Interviewer: What is the target, and where does the binder sit?

Designer: It is a CHRD domain-containing protein from Qipengyuania, possibly just one domain of it. The binder, a nanobody, lies across a surface made mostly of strands, with loops alongside. All structures and binding effects here are computed estimates, untested by experiment.

Interviewer: The target sequence is: MKLRPWVIALTGIAVAALYMGASAQSGSVLSANLYGEDVVGGGAGEEAYGDFNAYAEPAAQSLCYYLEAKGVGEVTSAHVHSGKRGKNGRELVALQMSAMDETCTGVSGETIDAMIARPADYYVDVHTDAYPRGALRGQLSG

The starting nanobody is: QVQLQESGGGLVQAGGSLRLSCAASGSISGINYMGWYRQAPGKQREFVAISKGRYAFHAGSVKGRFTISRDNAKNTVYLQMNSLEPEDTAVYYCNVRVNGEQYWGQGTQVTVSA

The predicted pose of the binder on its target:
């Protein structure tokens, strides 16, 4: 009577994605400095600037941010877009001007993950009546 | 009324370090927004780092080299600037936002020589 060898296949490949340094944090920061010279085709002059600062939480589907613009007059709209520097792309998120108080908006976790993974492929812009194609623009960084 | 006292600027060689401080006093109950902006000659003012609550935001150009921190007991914000480059040469301004108002420091010069 021949005994078959007992093969225990441990197929548990634990490819643990170790998140070094990610302790209690459930999201990531995203930031941009906004300038007229970064608008495709040109924007506001050299005295104009803005900034965008956000905390993005993929699991919460939440983008909480501050958005400020100076030297551009009254802002008519603002957005996050997909698009590399020098290219226009799709609008992804509508933003409100929010220099003093944090503003939060819902954004899909997939969109947030993409912005965190490759922030330079996304930009924030600000529009005014004088600059309907864009007054200020800046690529995200994280 | 809020008063801001900035310090820590100066001349430093490339690769060196500086630490900026901005202490707020006056009507400062409940400060939760303190930060640093800079303006180089011939350039627009840009944010450098912002501390709000538990969040810290850094401009992409300084991330990994500059670190903002805050001492809430002293209402003081710090900017630790390491691995300084000539492109970091600017006037650095403290910005504080409290009770729906913003306040700016007078600015401190940072000059990074090659």
């Amino acid at each position: 009577m021949k005994l078959r060898p007992w093969v225990i296949a441990l197929t548990g490949i634990a490819v643990a994605a170790l998140y070094m340094g990610a302790s209690a944090q459930s999201g990531s920061v995203l930031s941009a400095n906004l300038y007229g010279e970064d608008v495709v085709g040109g924007g506001a002059g050299e005295e104009a600037y803005g900034d965008f600062n956000a905390y993005a939480e993929p699991a919460a589907q939440s983008l909480c941010y501050y958005l400020e613009a100076k030297g551009v007059g009254e802002v008519t709209s603002a957005h996050v877009h997909s698009g590399k520097r020098g290219k226009n792309g799709r609008e992804l998120v509508a933003l409100q001007m929010s220099a003093m108080d944090e503003t939060c908006t819902g954004v899909s976790g997939e969109t947030i993950d993409a912005m965190i993974a490759r922030p330079a492929d996304y930009y924030v812009d600000v529009h005014t009546d004088a600059y309907p194609r864009g007054a200020l623009r800046g690529q995200l960084s994280g | 009324q809020v008063q801001l006292q900035e310090s820590g600027g100066g001349l430093v060689q490339a690769g060196g370090s500086l630490r900026l401080s901005c202490a707020a006093s006056g009507s400062i109950s409940g400060i939760n927004y303190m930060g640093w902006y800079r303006q180089a000659p011939g350039k627009q003012r840009e944010f450098v780092a912002i501390s709000k609550g538990r969040y810290a935001f850094h401009a992409g150009s300084v991330k990994g080299r500059f670190t903002i921190s805050r001492d809430n007991a002293k209402n003081t914000v710090y900017l630790q600037m390491n691995s300084l480059e000539p492109e970091d040469t600017a006037v650095y301004y403290c910005n504080v936002r409290v009770n729906g108002e913003q306040y700016w420091g007078q600015g401190t010069q940072v000059t990074v020589s090659a």

Numbering runs sequentially along each chain, with no antibody scheme. Trial 1 combines Y55M and H58T in CDR2 with R97Y in CDR3. What do the original residues touch?

Designer: Binder Y55 rests against the target's own Y55, and H58 grazes target S31. R97 forms a salt bridge with target E68, hydrogen-bonds to the A99 backbone and lies against M100. The combination is predicted to be very harmful. No reliable binding arrangement emerges, and no single edit can be blamed.

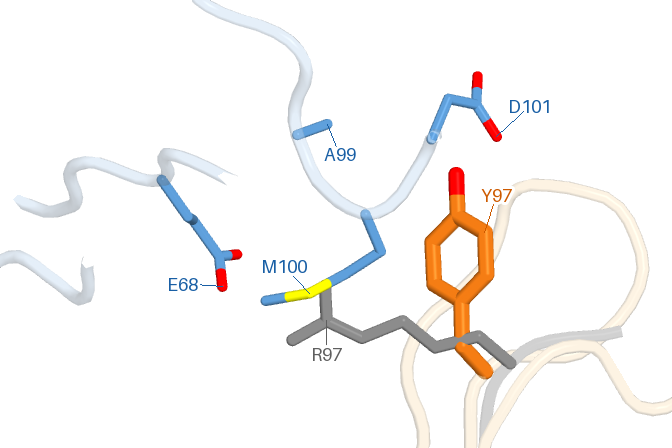
R97Y near target E68, A99 and M100, with the old side chain gray, the new one orange and target residues blue. Here and below, any dashes link polar atoms that lie close in one sampled model; a bond that most other predictions lack is treated as absent in the text.

Interviewer: Back on the starting design, what does F57L do in trial 2?

Designer: F57, in CDR2, sits against target V29, N53 and A54. With leucine, the nanobody is predicted to bind much worse and has no dependable placement. Leucine is hydrophobic too, but probably cannot cover this patch as a flat ring does.

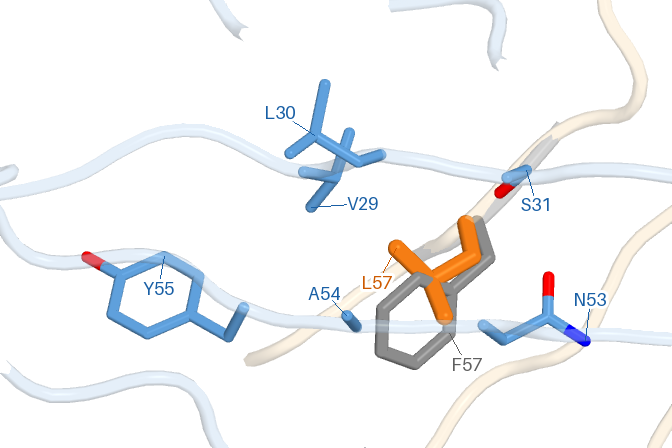
F57L beside target V29, N53 and A54.

Interviewer: And H58Q alone, in trial 3?

Designer: H58 has only that faint contact with target S31. Predicted binding is worse, and the docking becomes uncertain. So little contact doesn't explain the loss.

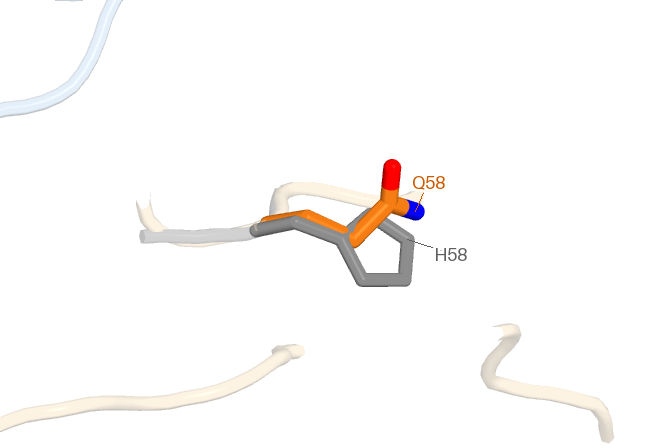
H58Q, with no target residue close enough to be drawn.

Interviewer: Trial 4 puts together Y55M, H58Q and Q102K.

Designer: Besides the contacts at 55 and 58, this involves Q102 in CDR3, which hydrogen-bonds to target E68 and touches M100. The set is predicted to be very harmful, leaving no trustworthy complex. H58Q is unfavorable alone, but the shares of the other two are unknown.

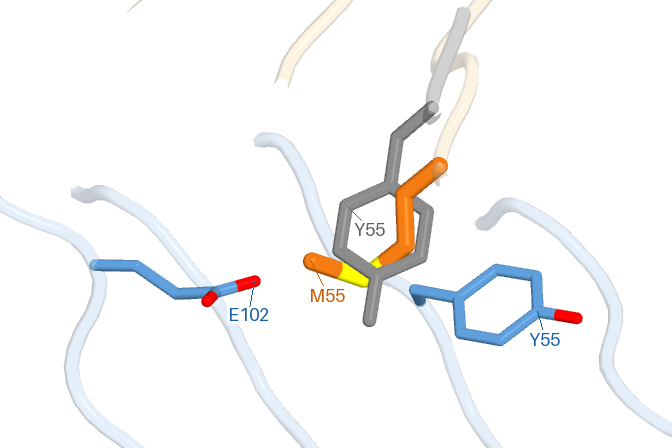
Y55M near target Y55 and E102.

Interviewer: What about A56V in trial 5?

Designer: A56, in CDR2, just brushes target V29. The edit is predicted to be harmless, with no real gain. Valine touches V29 just as lightly, so its extra bulk seems to add little. The starting design remains the running best.

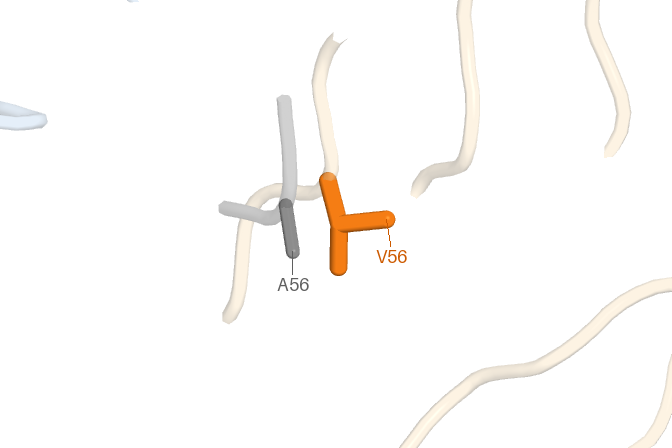
A56V, with no target residue within drawing range.

Interviewer: Trial 6 is R54T, also in CDR2.

Designer: R54 makes marginal contact with target Y55. The variant is predicted to bind far worse and finds no convincing position. The contacts don't account for this, though a β-branched threonine might alter the loop's shape.

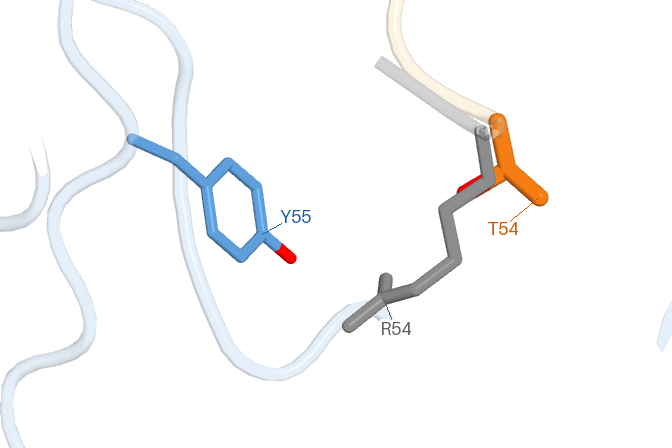
R54T beside target Y55.

Interviewer: How does Y55Q fare in trial 7?

Designer: It removes the ring that leans on target Y55, and is predicted to be very harmful. The complex becomes uncertain. A flexible polar amide is probably a poor replacement for a ring against the target's tyrosine.

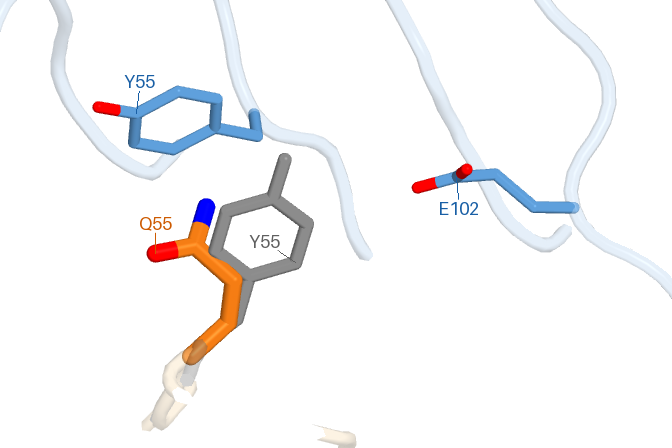
Y55Q near target Y55 and E102.

Interviewer: Trial 8 has Y33F, Y55F and G100R.

Designer: Y33, in CDR1, contacts target Y66, binder Y55 meets target Y55, and G100, in CDR3, skims target M100. Together the edits are predicted to weaken binding greatly, with no credible docking. Both rings survive, but two hydroxyls go and a flexible glycine becomes a bulky cation. Any of these could matter.

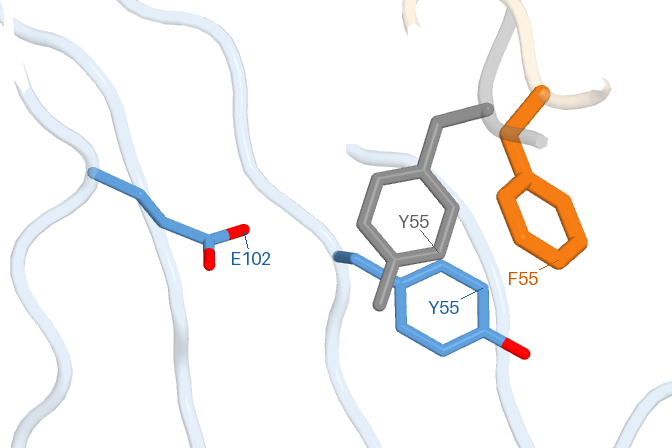
Y55F near target Y55 and E102.

Interviewer: And Y55L, R97Y and E101D in trial 9?

Designer: Binder Y55 has its tyrosine partner, R97 reaches target E68, A99 and M100, and E101 in CDR3 lightly touches target M100. Much worse binding is predicted. The nanobody has no settled placement, and the causes can't be separated.

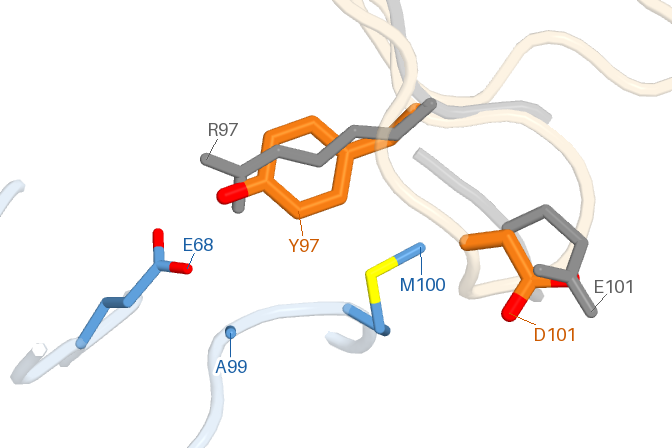
R97Y and E101D near target E68, A99 and M100.

Interviewer: Trial 10 combines Y55H, A56V and R97H.

Designer: The contacts at stake are target Y55, the light touch on V29, and the arginine's links to E68, A99 and M100. This combination is predicted to be helpful and becomes the running best. H55 still lies against target Y55, and V56 still grazes V29. H97 keeps M100 but loses the salt bridge and backbone hydrogen bond, so those are dispensable here. Since A56V alone is neutral, one or both compact histidine rings may be responsible, but neither is tested alone.

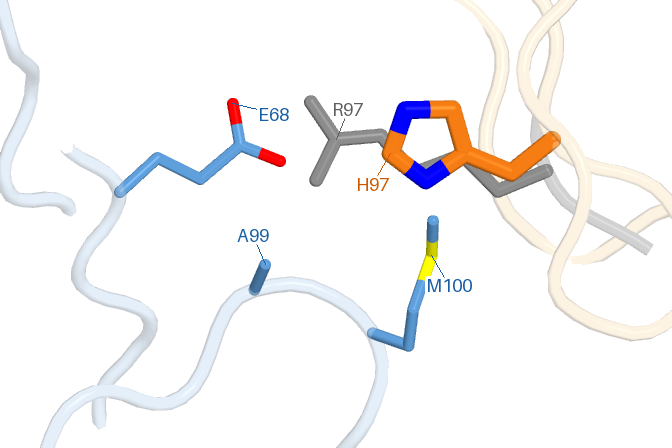
R97H beside target E68, A99 and M100.

Interviewer: On that design, trial 11 makes I50L, K52Y and H97F.

Designer: In CDR2, I50 is at the fringe of target D51 and N53, while K52 now lies along target Y66 and hydrogen-bonds to the A99 backbone. H97 touches target M100. These edits are predicted to be very harmful, and no reliable complex forms. Losing the lysine's hydrogen bond or crowding the site with larger rings could contribute.

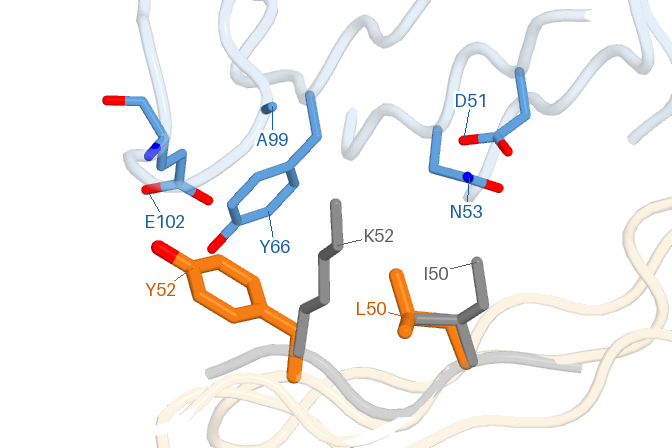
K52Y and I50L near target D51, N53, Y66 and A99.

Interviewer: What happens with Q102E in trial 12?

Designer: Q102 still hydrogen-bonds to target E68 and touches M100. The variant is predicted to bind much better, and takes over as the running best. The new glutamate forms a salt bridge with target K70, although it also sits near the negative E68. Attraction to the lysine apparently outweighs that repulsion. Elsewhere, binder E46 gains packing against target Y35.

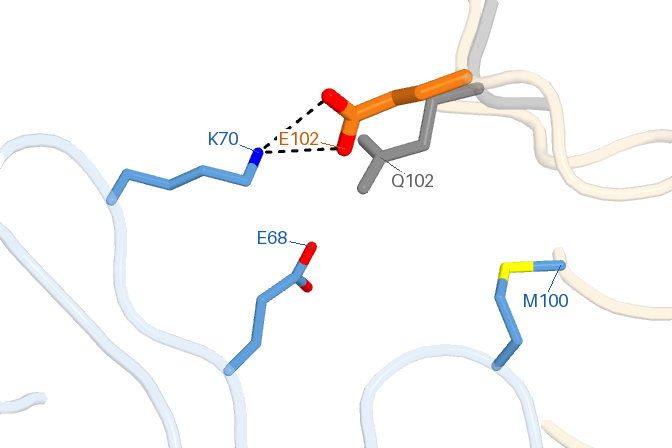
Q102E among target E68, K70 and M100.

Interviewer: Trial 13 tries F57M on this version.

Designer: F57 now contacts target Y66 as well as V29, N53 and A54. Methionine is predicted to be very harmful, leaving the docking unresolved. Like leucine, it probably lacks the rigid, flat surface this patch suits.

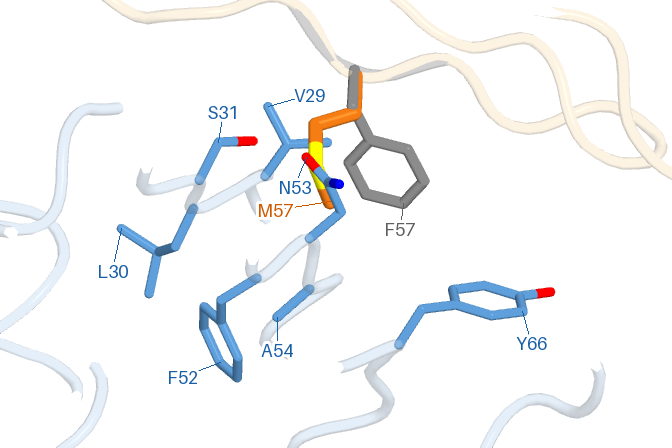
F57M near target V29, N53, A54 and Y66.

Interviewer: And F57W, in trial 14?

Designer: It replaces the same phenylalanine, with the same contacts, and predicted binding is far worse. The nanobody docks differently. W57 loses target V29, lies against N53, A54, Y55, C64 and Y66, and hydrogen-bonds to the C64 backbone. The larger ring probably doesn't fit the original arrangement, so new contacts need not mean a better design.

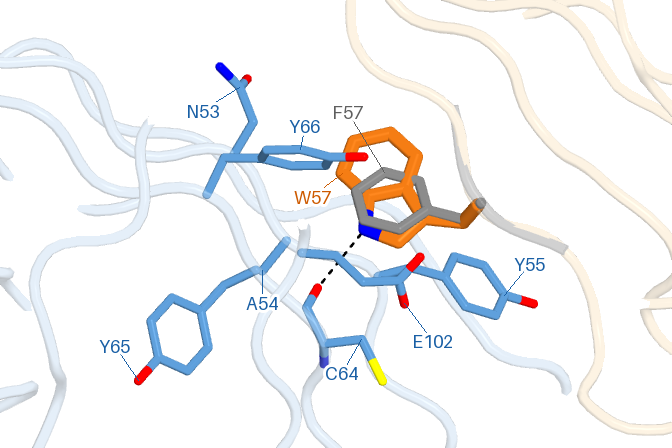
F57W near target N53, A54, Y55, C64 and Y66.

Interviewer: Trial 15 is Y33M.

Designer: In the running best, Y33 only brushes target E68 and A99. The edit is predicted to be helpful and is carried forward. M33 has no consistent target contact, but binder Y37 gains packing against target D51. Removing the bulky ring may let the framework sit closer.

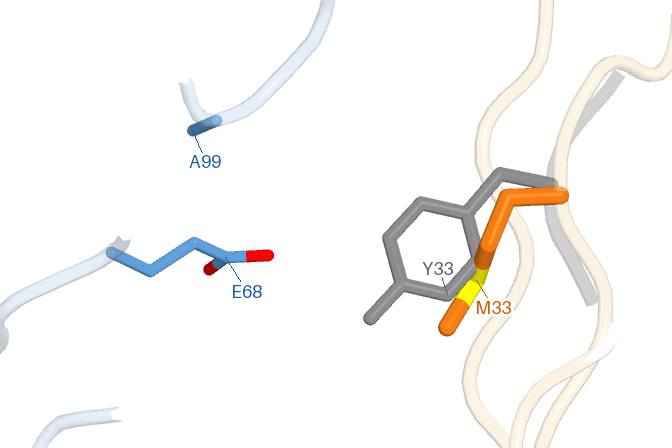
Y33M near target E68 and A99.

Interviewer: Trial 16 brings N32R, H55N and F57M.

Designer: N32, in CDR1, grazes target M100, H55 rests on target Y55, and F57 covers its usual patch. The result is predicted to bind much worse, with no dependable placement. F57M is damaging alone and could be enough to explain it.

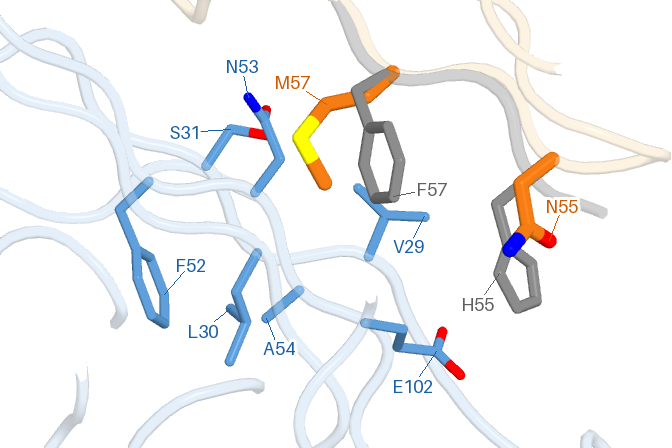
F57M and H55N near target V29, N53 and A54.

Interviewer: What about H55K, V56P and F57W in trial 17?

Designer: These CDR2 neighbors meet target Y55, the edge of V29, and the patch from V29 to Y66, respectively. The edits are predicted to be very harmful, yielding no credible complex. Tryptophan is already unfavorable alone, and proline could also distort the backbone.

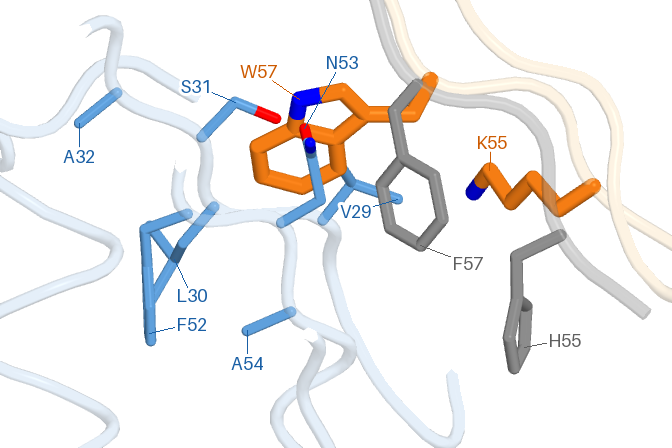
F57W and H55K near target V29, N53 and A54.

Interviewer: Which design is best overall?

Designer: The one from trial 15, carrying Y33M, Y55H, A56V, R97H and Q102E. It is predicted to bind far better than the start, with a confidently modeled interface. Its sequence is: QVQLQESGGGLVQAGGSLRLSCAASGSISGINMMGWYRQAPGKQREFVAISKGRHVFHAGSVKGRFTISRDNAKNTVYLQMNSLEPEDTAVYYCNVHVNGEEYWGQGTQVTVSA

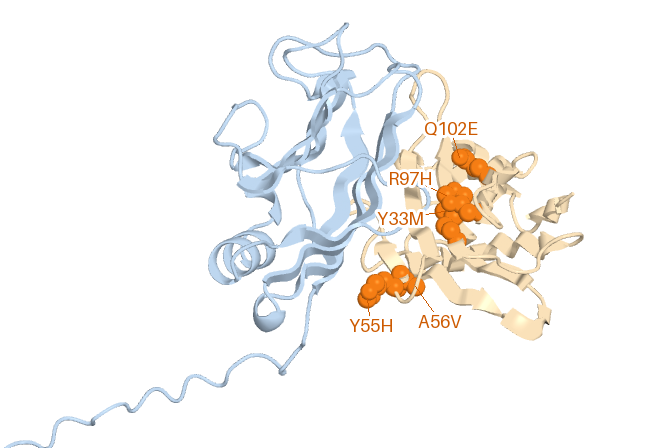
The whole final complex, with the target pale blue, the binder pale orange and side chains that differ from the start as orange spheres.

Interviewer: So what does this target want from a binder?

Designer: The predictions favor phenylalanine at 57, against target V29, N53, A54 and Y66, and glutamate at 102, paired with target K70. They favor methionine over tyrosine at 33. Histidines at 55 and 97 suit target Y55 and M100, though they are supported only as part of a combination. Position 56 accepts alanine or valine.

The framework carries much of the modeled interface, although none of these contacts is tested by an edit. Binder Y37 hydrogen-bonds to target D51, Q44, R45 and E46 meet target Y35 and Y49, F47 covers target S31, N33, D51 and N53, and G60 and K63 hold target S141 and G142. In CDR2, K52 bridges target Y66 and the A99 backbone.

The predictions argue against leucine, methionine or tryptophan at 57 and glutamine at 55. They also favor keeping R54 and H58, where single edits are costly even though those residues hardly reach the target.